Side-chain changes at a nanobody interface with an Hpt domain

The starting design is a 112-residue nanobody (VHH) that sits across the helices of an Hpt domain-containing protein from an Actinomycetes bacterium. The structures and effects described here all come from computational prediction, with no binding measured.

Target sequence: MFIAQNKNATGGGDGAGPLENDLGPEVYRELLTDFLSHLTSQLAAIKDAAATGDVPAARRMAHQIKGTALSFGAVHLDELADRLLRLDPDEGELLRLCAGDVEEEVGQLQAD

Starting design: EVQLVESGGGLVQAGGSLRLSCVASGIISDGHPVAWYRQPPGNERDWVATIYRGYTKYADSVKGRFTVSRDNAKNTLYLQMNSLEPEDTATYYCWDLFYNIWGQGTLVTVSS

Folding the sequences together gives this model.
């Protein structure tokens, strides 16, 4: 149920296709592991962007996160990605604050 | 920045075969779910097939006729299409889940 609903990034209307609710526990476990591993890399990139004030780099990572977060039920992560996407290039202070929130959320997802 | 480029589309007679390629400009590991979609003229984009590590899945309309595969050494995803029908006429796109990126598409026209 939770994975397939948000694959409408292009407006194509088929959010169920690439990742079924019913992947089986082994495939889903591998997929979740790969998702969390990729998310760790995205967090590192967001933290680097925050350290240098590089809002466009953070927005690129947020765009990637928007493609996956709801598929894995990570609703708060999706909301944080939306906040990053709304940043203007001169809002480096807000970027640093949001990067901290993202780091906390990623930590929670990995603990679960 | 990673880009996806589809190729191999063209005009083919009903009953024929065609192989599409999707080449990534960066490294896409087999831990990235990657999919083929298609958009028939005047219609929405429909899911066709997904590959994730050794797991493959197909839409019912193409099952038994289409085969998705991956060559990690070439950063290339393939879609082998056999027993083509006029209803398979569409622009075909590849999509990477974790990067949340689409190719620009390759047109397949199946004539009777």
């Amino acid at each position: 149920m939770f994975i397939a609903q948000n694959k409408n990034a292009t407006g194509g209307g088929d959010g169920a296709g690439p990742l079924e609710n019913d992947l089986g526990p082994e495939v889903y476990r591998e997929l979740l592991t790969d998702f969390l591993s990729h998310l760790t890399s995205q967090l590192a990139a967001i933290k680097d962007a925050a350290a240098t004030g590089d809002v466009p780099a953070a927005r690129r990572m947020a765009h990637q996160i928007k493609g996956t977060a709801l598929s894995f039920g990570a609703v708060h992560l999706d909301e944080l990605a939306d906040r990053l996407l709304r940043l203007d290039p001169d809002e480096g202070e807000l970027l640093r604050l949001c990067a901290g929130d993202v780091e906390e959320e990623v930590g929670q997802l990995q603990a679960d | 920045e990673v880009q996806l480029v589809e190729s191999g589309g063209g005009l083919v007679q009903a009953g024929g075969s065609l192989r599409l390629s999707c080449v990534a400009s960066g490294i896409i590991s087999d831990g990235h779910p990657v999919a083929w979609y298609r958009q028939p003229p005047g219609n929405e984009r429909d899911w066709v097939a997904t590959i994730y590590r050794g797991y493959t899945k197909y839409a019912d309309s193409v099952k038994g006729r289409f085969t998705v595969s991956r060559d990690n050494a070439k950063n290339t995803l393939y879609l082998q299409m056999n027993s083509l029908e006029p209803e398979d006429t569409a622009t075909y796109y590849c999509w990477d889940l974790f990067y949340n990126i689409w190719g620009q598409g390759t047109l397949v026209t199946v004539s009777s």

Numbering is sequential along each chain and follows no antibody scheme. In CDR2, binder Y52 lies along target V27, E30, L31 and D34, with R53 and Y55 nearby. In CDR3, binder L97 through N100 span the surface from target D34 and H38 to H63, G67 and T68. Binder P33, W47 and T50 meet the stretch from target G17 to L19. Each round makes its changes to the best design so far.

Round 1 combines S29T and G31S in CDR1 with Y99R in CDR3. Binder S29 has no stable contact, G31 grazes target D34, and Y99 rests on target H38. The variant's predicted binding underperforms the starting design. T29 stays clear of the target, S31 meets D34, and R99 only skims H38 and Q64. Binder F98 also loses target T68, and N100 loses a hydrogen bond to target H63. A disturbed CDR3 may be responsible, though this round cannot separate the changes.

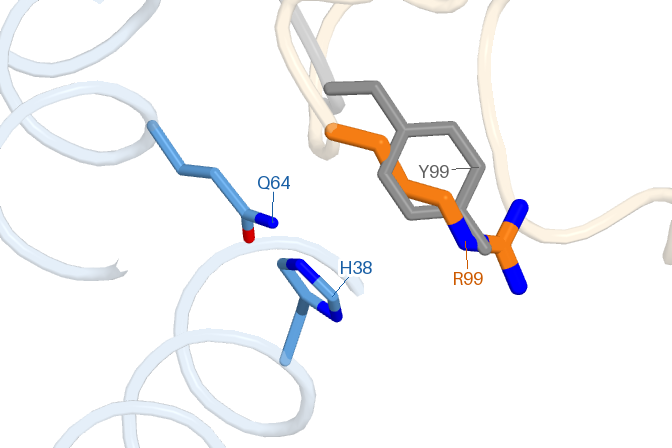
Y99R near target H38 and Q64, with the old side chain in gray, the new one in orange and target residues in blue. In every panel, a dashed line is a polar contact in that particular model; some don't hold up in repeat predictions, and the text doesn't count them.

Round 2 tests T50G in CDR2, where the threonine lies against target P18 and hydrogen-bonds to its backbone. The model puts this variant on par with the starting design, which is retained. The binder shifts, its contacts with target P18 and L19 recede, and binder Y52 picks up target F2. This part of the target appears able to trade one set of contacts for another.

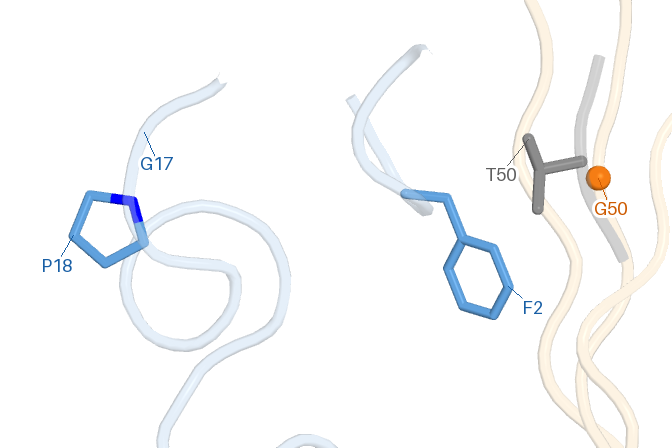
T50G with target F2, G17 and P18.

Round 3 introduces P33L, L97S and Y99R. Binder P33 in CDR1 touches target L19 and L31, while L97 touches target T68 and Y99 touches target H38. The predicted result is a large setback. No reliable complex emerges, so there are no contacts to show which change is responsible.

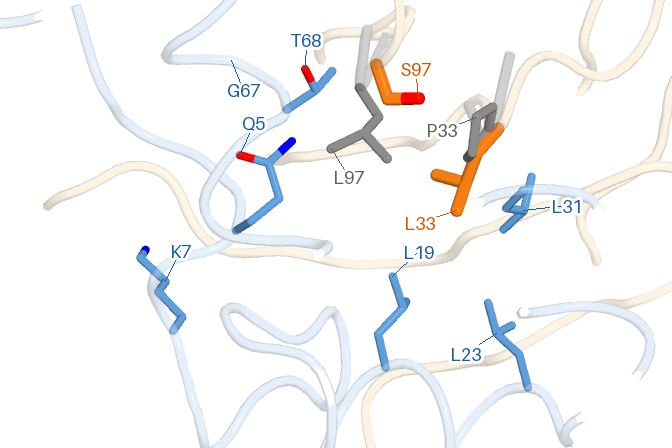
P33L and L97S with target residues including L19, L31 and T68.

Round 4 makes L97P alone, replacing the CDR3 leucine that lies on target T68. With this change included, the binder is expected to fall far behind the starting design. P97 meets target L19 and forms a backbone hydrogen bond to target S71, while the binder moves and loses its packing on target P18. Proline restricts the backbone and has no amide hydrogen, so it plausibly distorts the loop as well as giving up the leucine's contact.

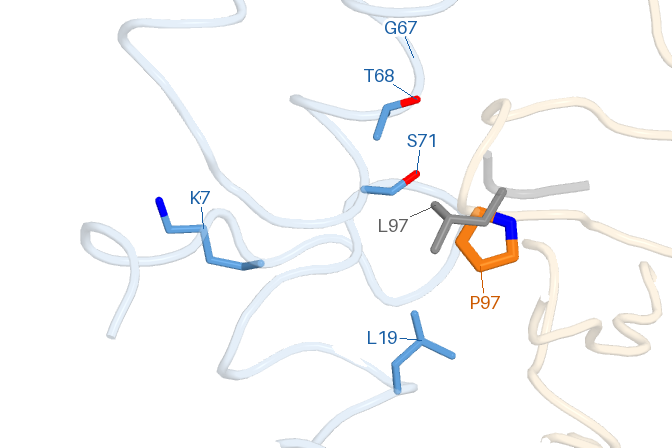
L97P with target residues including L19, T68 and S71.

Round 5 combines Y52H, R53S and L97F. Binder Y52 hydrogen-bonds to target D34 and to the backbone of E30 and L31, R53 forms a salt bridge with target D34, and L97 touches target T68. The model suggests that the set leaves affinity far lower, and it cannot place the binder with confidence. Altering both partners of the acidic D34 at once is a possible cause, but no change is isolated.

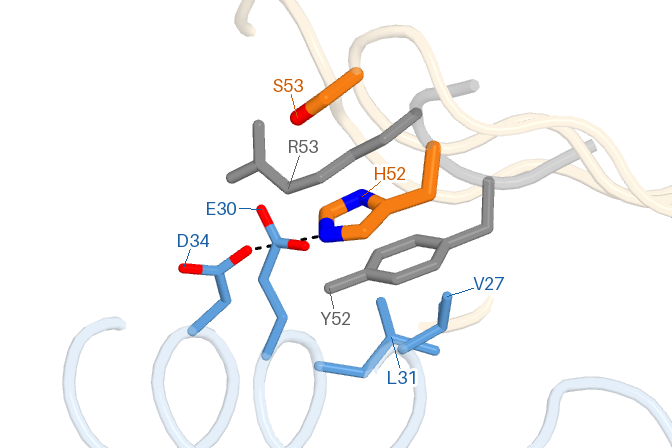
Y52H and R53S with target V27, E30, L31 and D34.

Round 6 tests Y99R by itself, replacing the ring that rests on target H38. Its predicted binding underperforms the starting design. R99 turns to target Q64, binder H32 takes up target H38, and binder F98 again loses target T68. A flexible, charged side chain seems to support this arrangement of CDR3 less well than a ring. This change could be enough to explain round 1.

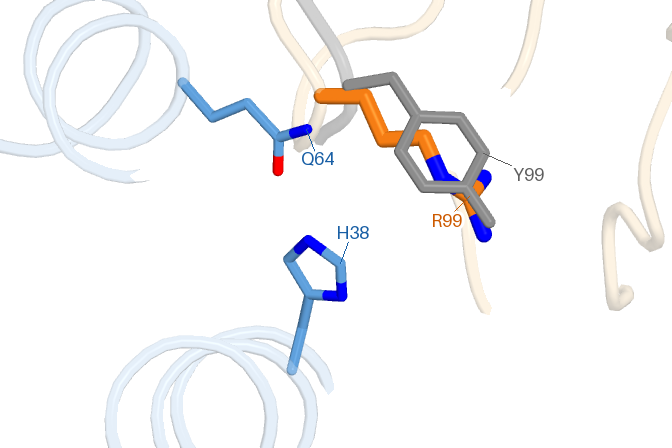
Y99R with target H38 and Q64.

Round 7 makes F98Y. Binder F98 sits among target D34, F35, H38 and T68, with a backbone hydrogen bond to H38. The computed outcome is much looser binding. Y98 hydrogen-bonds to the backbone of target F35 but loses the D34 contact and the bond to H38, and the binder shifts away from target P18 and L19. The site probably cannot accommodate the added hydroxyl without repositioning the binder.

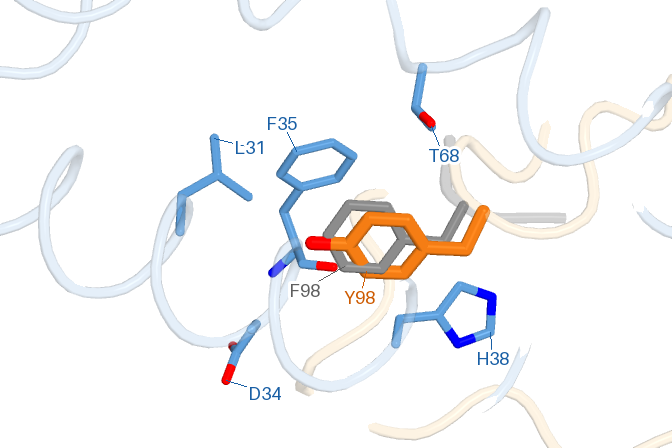
F98Y with target L31, D34, F35, H38 and T68.

Round 8 combines P33A, F98W and N100K. Binder P33 touches target L19 and L31, F98 occupies the site beside target F35, and N100 hydrogen-bonds to target H63 while touching Q64 and G67. The prediction amounts to a major setback, with no dependable binding geometry. Lost packing, added bulk and a new charge could each contribute.

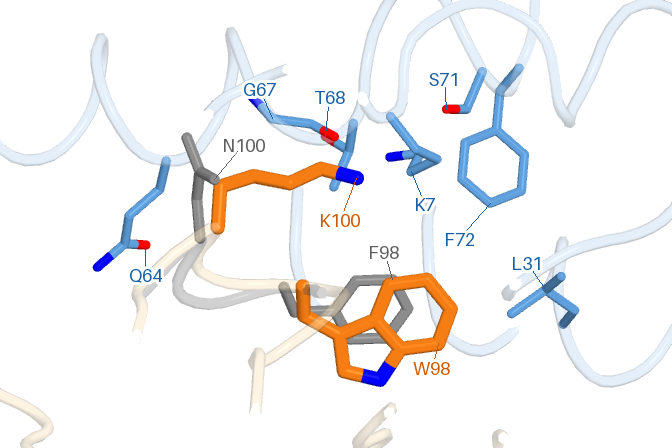
F98W and N100K, laid onto the earlier design's pose, with target residues including L31, Q64, G67 and F72.

Round 9 introduces P33H, F98M and Y99F, replacing the proline on target L19 and L31 and both rings on target H38. As long as these changes appear together, the binder is predicted to trail the starting design by a wide margin. Its placement is too uncertain to read contacts from. A polar ring beside leucines, or a flexible methionine in place of F98, may be a poor match.

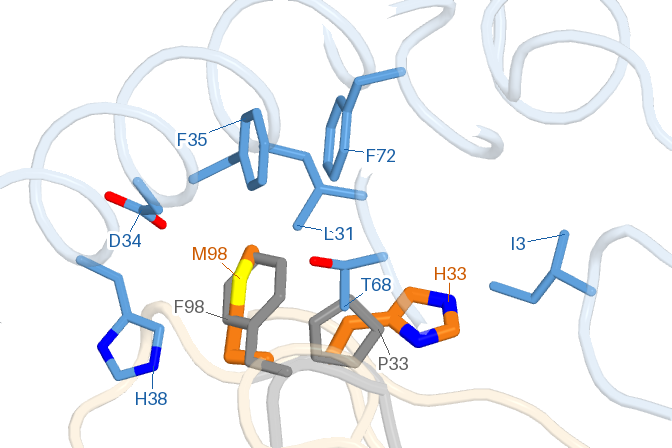
F98M and P33H with target residues including L31, F35, H38 and F72.

Round 10 combines H32N, Y55N and F98W. Binder H32 in CDR1 only brushes target H38, Y55 covers target L23 and V27, and F98 lies beside target F35. Modelled affinity comes out far lower. N32 has no stable contact and N55 keeps only V27. W98 reaches further, to target L31 and F72, but the binder shifts and Y52 loses its hydrogen bond to the L31 backbone. The larger ring may displace its neighbors, although the loss of nonpolar cover at position 55 could also matter.

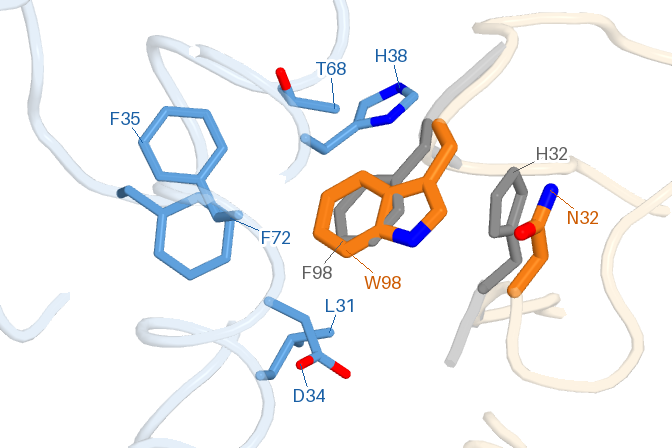
F98W and H32N with target residues including L31, F35, H38 and F72.

Round 11 tests Y99F, removing the hydroxyl from the ring on target H38. The variant's predicted binding parallels that of the starting design, which remains the best design so far. F99 keeps the H38 contact, and binder R53 gains a salt bridge with target E30 as Y52 loses its packing there. Together with round 6, this suggests that the ring matters more than its hydroxyl.

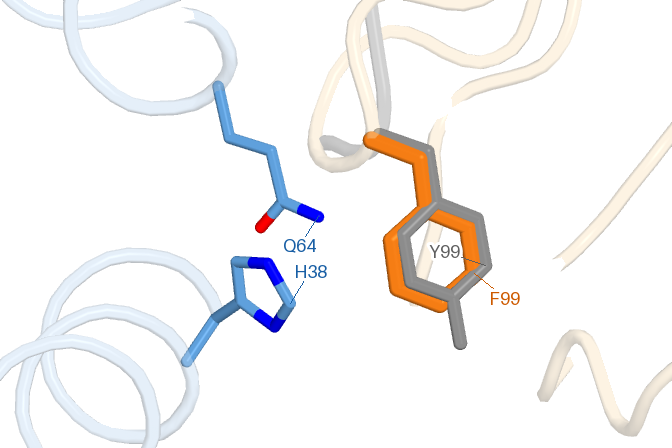
Y99F with target H38 and Q64.

Round 12 makes Y55S, L97I and N100T. The original residues touch, respectively, target L23 and V27, target T68, and target H63, Q64 and G67. The model points to a much looser binder and finds no convincing complex. Serine offers little nonpolar surface, and the branching of isoleucine and threonine near the backbone may strain CDR3, but neither idea can be checked against contacts.

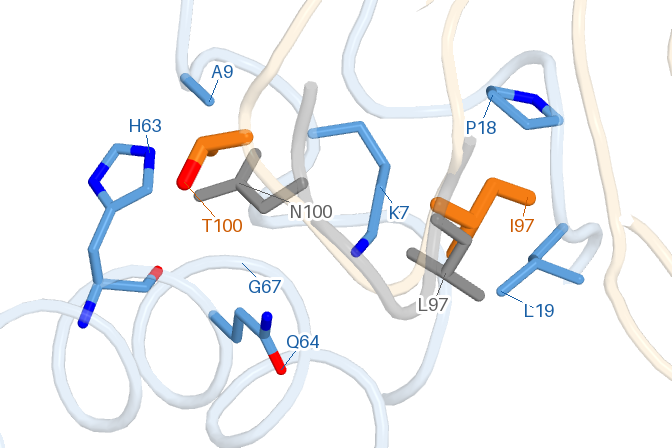
N100T and L97I, laid onto the earlier design's pose, with target residues including H63, Q64 and G67.

Round 13 combines Y55F, L97Y and N100H. Again, binder Y55 starts on target L23 and V27, L97 on target T68, and N100 against target H63 to G67. In summary, the prediction is a large setback, without a well-defined pose. Two polar rings in CDR3 may be hard to fit, though the individual effects are unresolved.

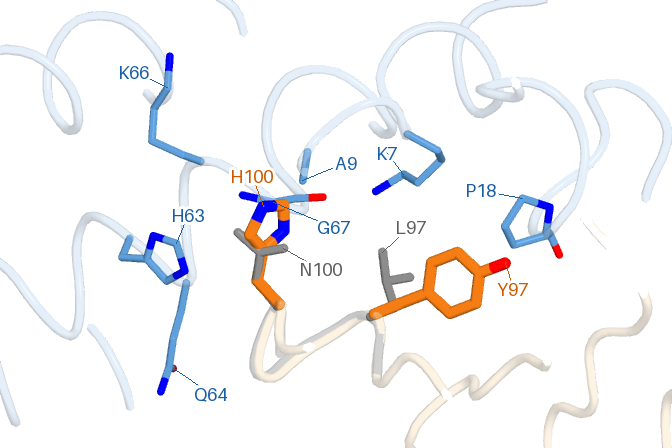
N100H and L97Y, laid onto the earlier design's pose, with target residues including H63, Q64, K66 and G67.

Round 14 introduces Y52A, F98T and Y99W, altering the tyrosine bonded to target D34 and the two rings on target H38. With this set in place, the binder is expected to bind far more weakly than the starting design. The model gives no trustworthy placement. Removing most of the side chain at both 52 and 98 probably leaves too little to cover this helix.

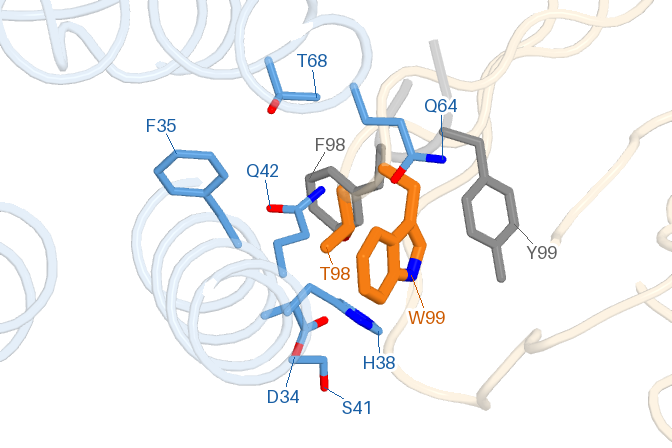
F98T and Y99W with target residues including D34, F35, H38 and Q64.

Round 15 tests Y52N alone, at the residue that packs along target V27, E30, L31 and D34. The change appears to leave predicted affinity far lower, and the binder no longer docks convincingly. Asparagine can form hydrogen bonds but lacks tyrosine's reach and broad face. Needing both would also fit the results for the variants carrying histidine or alanine here.

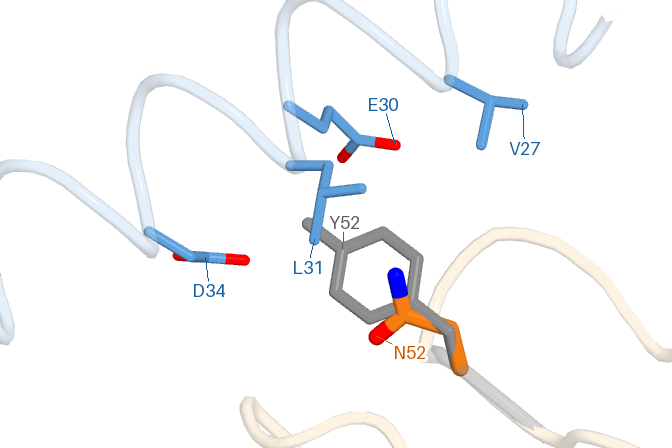
Y52N, laid onto the earlier design's pose, with target V27, E30, L31 and D34.

Round 16 combines Y55F, L97F and N100Q. Binder Y55 covers target L23 and V27, L97 touches target T68, and N100 hydrogen-bonds to target H63. The variant's predicted binding outperforms the starting design, and it becomes the best design so far, with all three changes carried forward. F55 keeps L23. F97 reaches target F72 as well as T68, which binder F98 releases, and Q100 hydrogen-bonds to the backbone of target G67. Added aromatic packing and a longer amide are plausible reasons, but none of the changes can be credited alone. L97F and Y55F also appear in rounds 5 and 13, respectively, so the accompanying changes evidently matter.

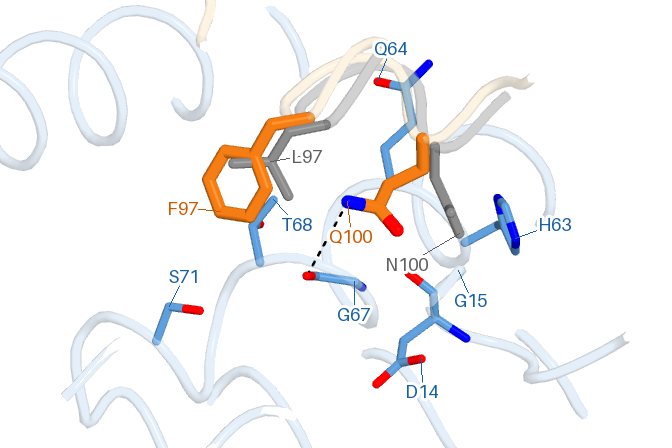
N100Q and L97F with target residues including H63, Q64, G67 and T68.

Round 17 adds P33L, replacing the CDR1 proline that touches target L19 and L31. The computed outcome is tighter binding than the best design so far, and the change is kept. L33 lies against target L23 and L31. The binder shifts, so that framework W47 leaves target P18 for M1, framework Y37 meets target A4, and H32 replaces Y99 on target H38. Leucine likely suits the nonpolar patch between the two target leucines. Its poor showing in round 3 comes with L97S and Y99R and a different background.

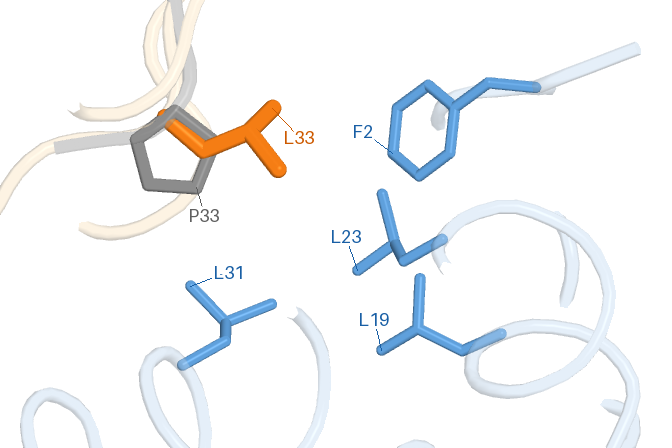
P33L with target F2, L19, L23 and L31.

Round 18 makes F55Y, F97S and Q100N. In the best design so far, binder F55 touches target L23 and V27, F97 touches target L31, T68 and F72, and Q100 bonds to target H63 and G67. The predicted result is a large setback with no reliable complex, and the changes are discarded. Since Y55 and N100 are compatible with the starting pose, losing the ring at 97 is the likeliest cause, although it is not isolated.

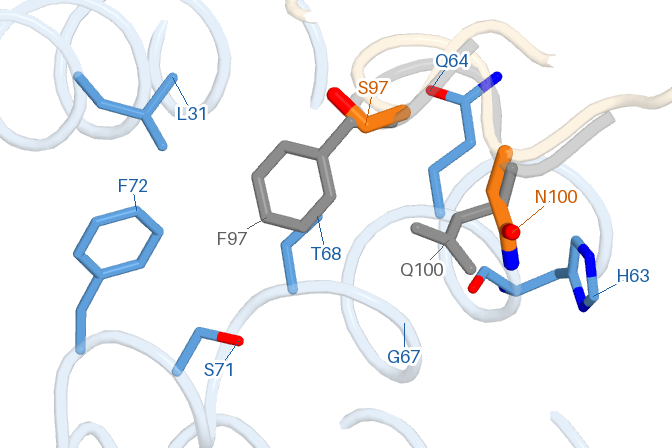
F97S and Q100N, laid onto the earlier design's pose, with target residues including L31, G67, T68 and F72.

The best design overall is that of round 17, carrying P33L, Y55F, L97F and N100Q. Its interface is modelled with confidence, and it is predicted to bind far better than the starting design.

Final design: EVQLVESGGGLVQAGGSLRLSCVASGIISDGHLVAWYRQPPGNERDWVATIYRGFTKYADSVKGRFTVSRDNAKNTLYLQMNSLEPEDTATYYCWDFFYQIWGQGTLVTVSS

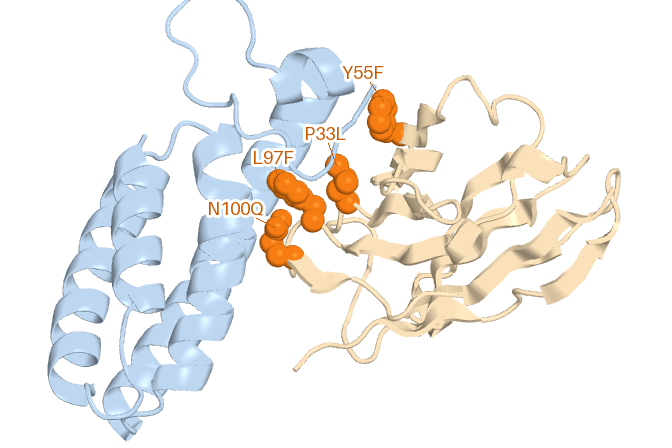
The whole final complex, with the target in pale blue, the binder in pale orange and the side chains that differ from the start as orange spheres.

For this target, the predictions favor nonpolar cover around L31, bordered by hydrogen bonds. Binder Y52 supplies both along target V27 to D34, supported by the salt bridge from binder R53 to D34. Phenylalanine is favored at binder position 98, against target L31, F35 and H38. Leucine at 33 suits target L23 and L31. Phenylalanines at 55 and 97 and glutamine at 100 are favored as a set, covering target L23 and V27, reaching F72, and bonding to the G67 backbone. Position 99 accepts either tyrosine or phenylalanine in the starting design, and the contacts with the target's N-terminal stretch appear exchangeable.

The predictions argue against shortening Y52, adding a hydroxyl to F98, and placing proline at 97 or arginine at 99. Serine at 97 and tryptophan or non-aromatic residues at 98 also fare poorly, though they are tested only in combination. Extra contacts at one side chain are not enough by themselves, and the favored designs keep Y52 and F98 seated on the helix bearing target L31, D34 and F35.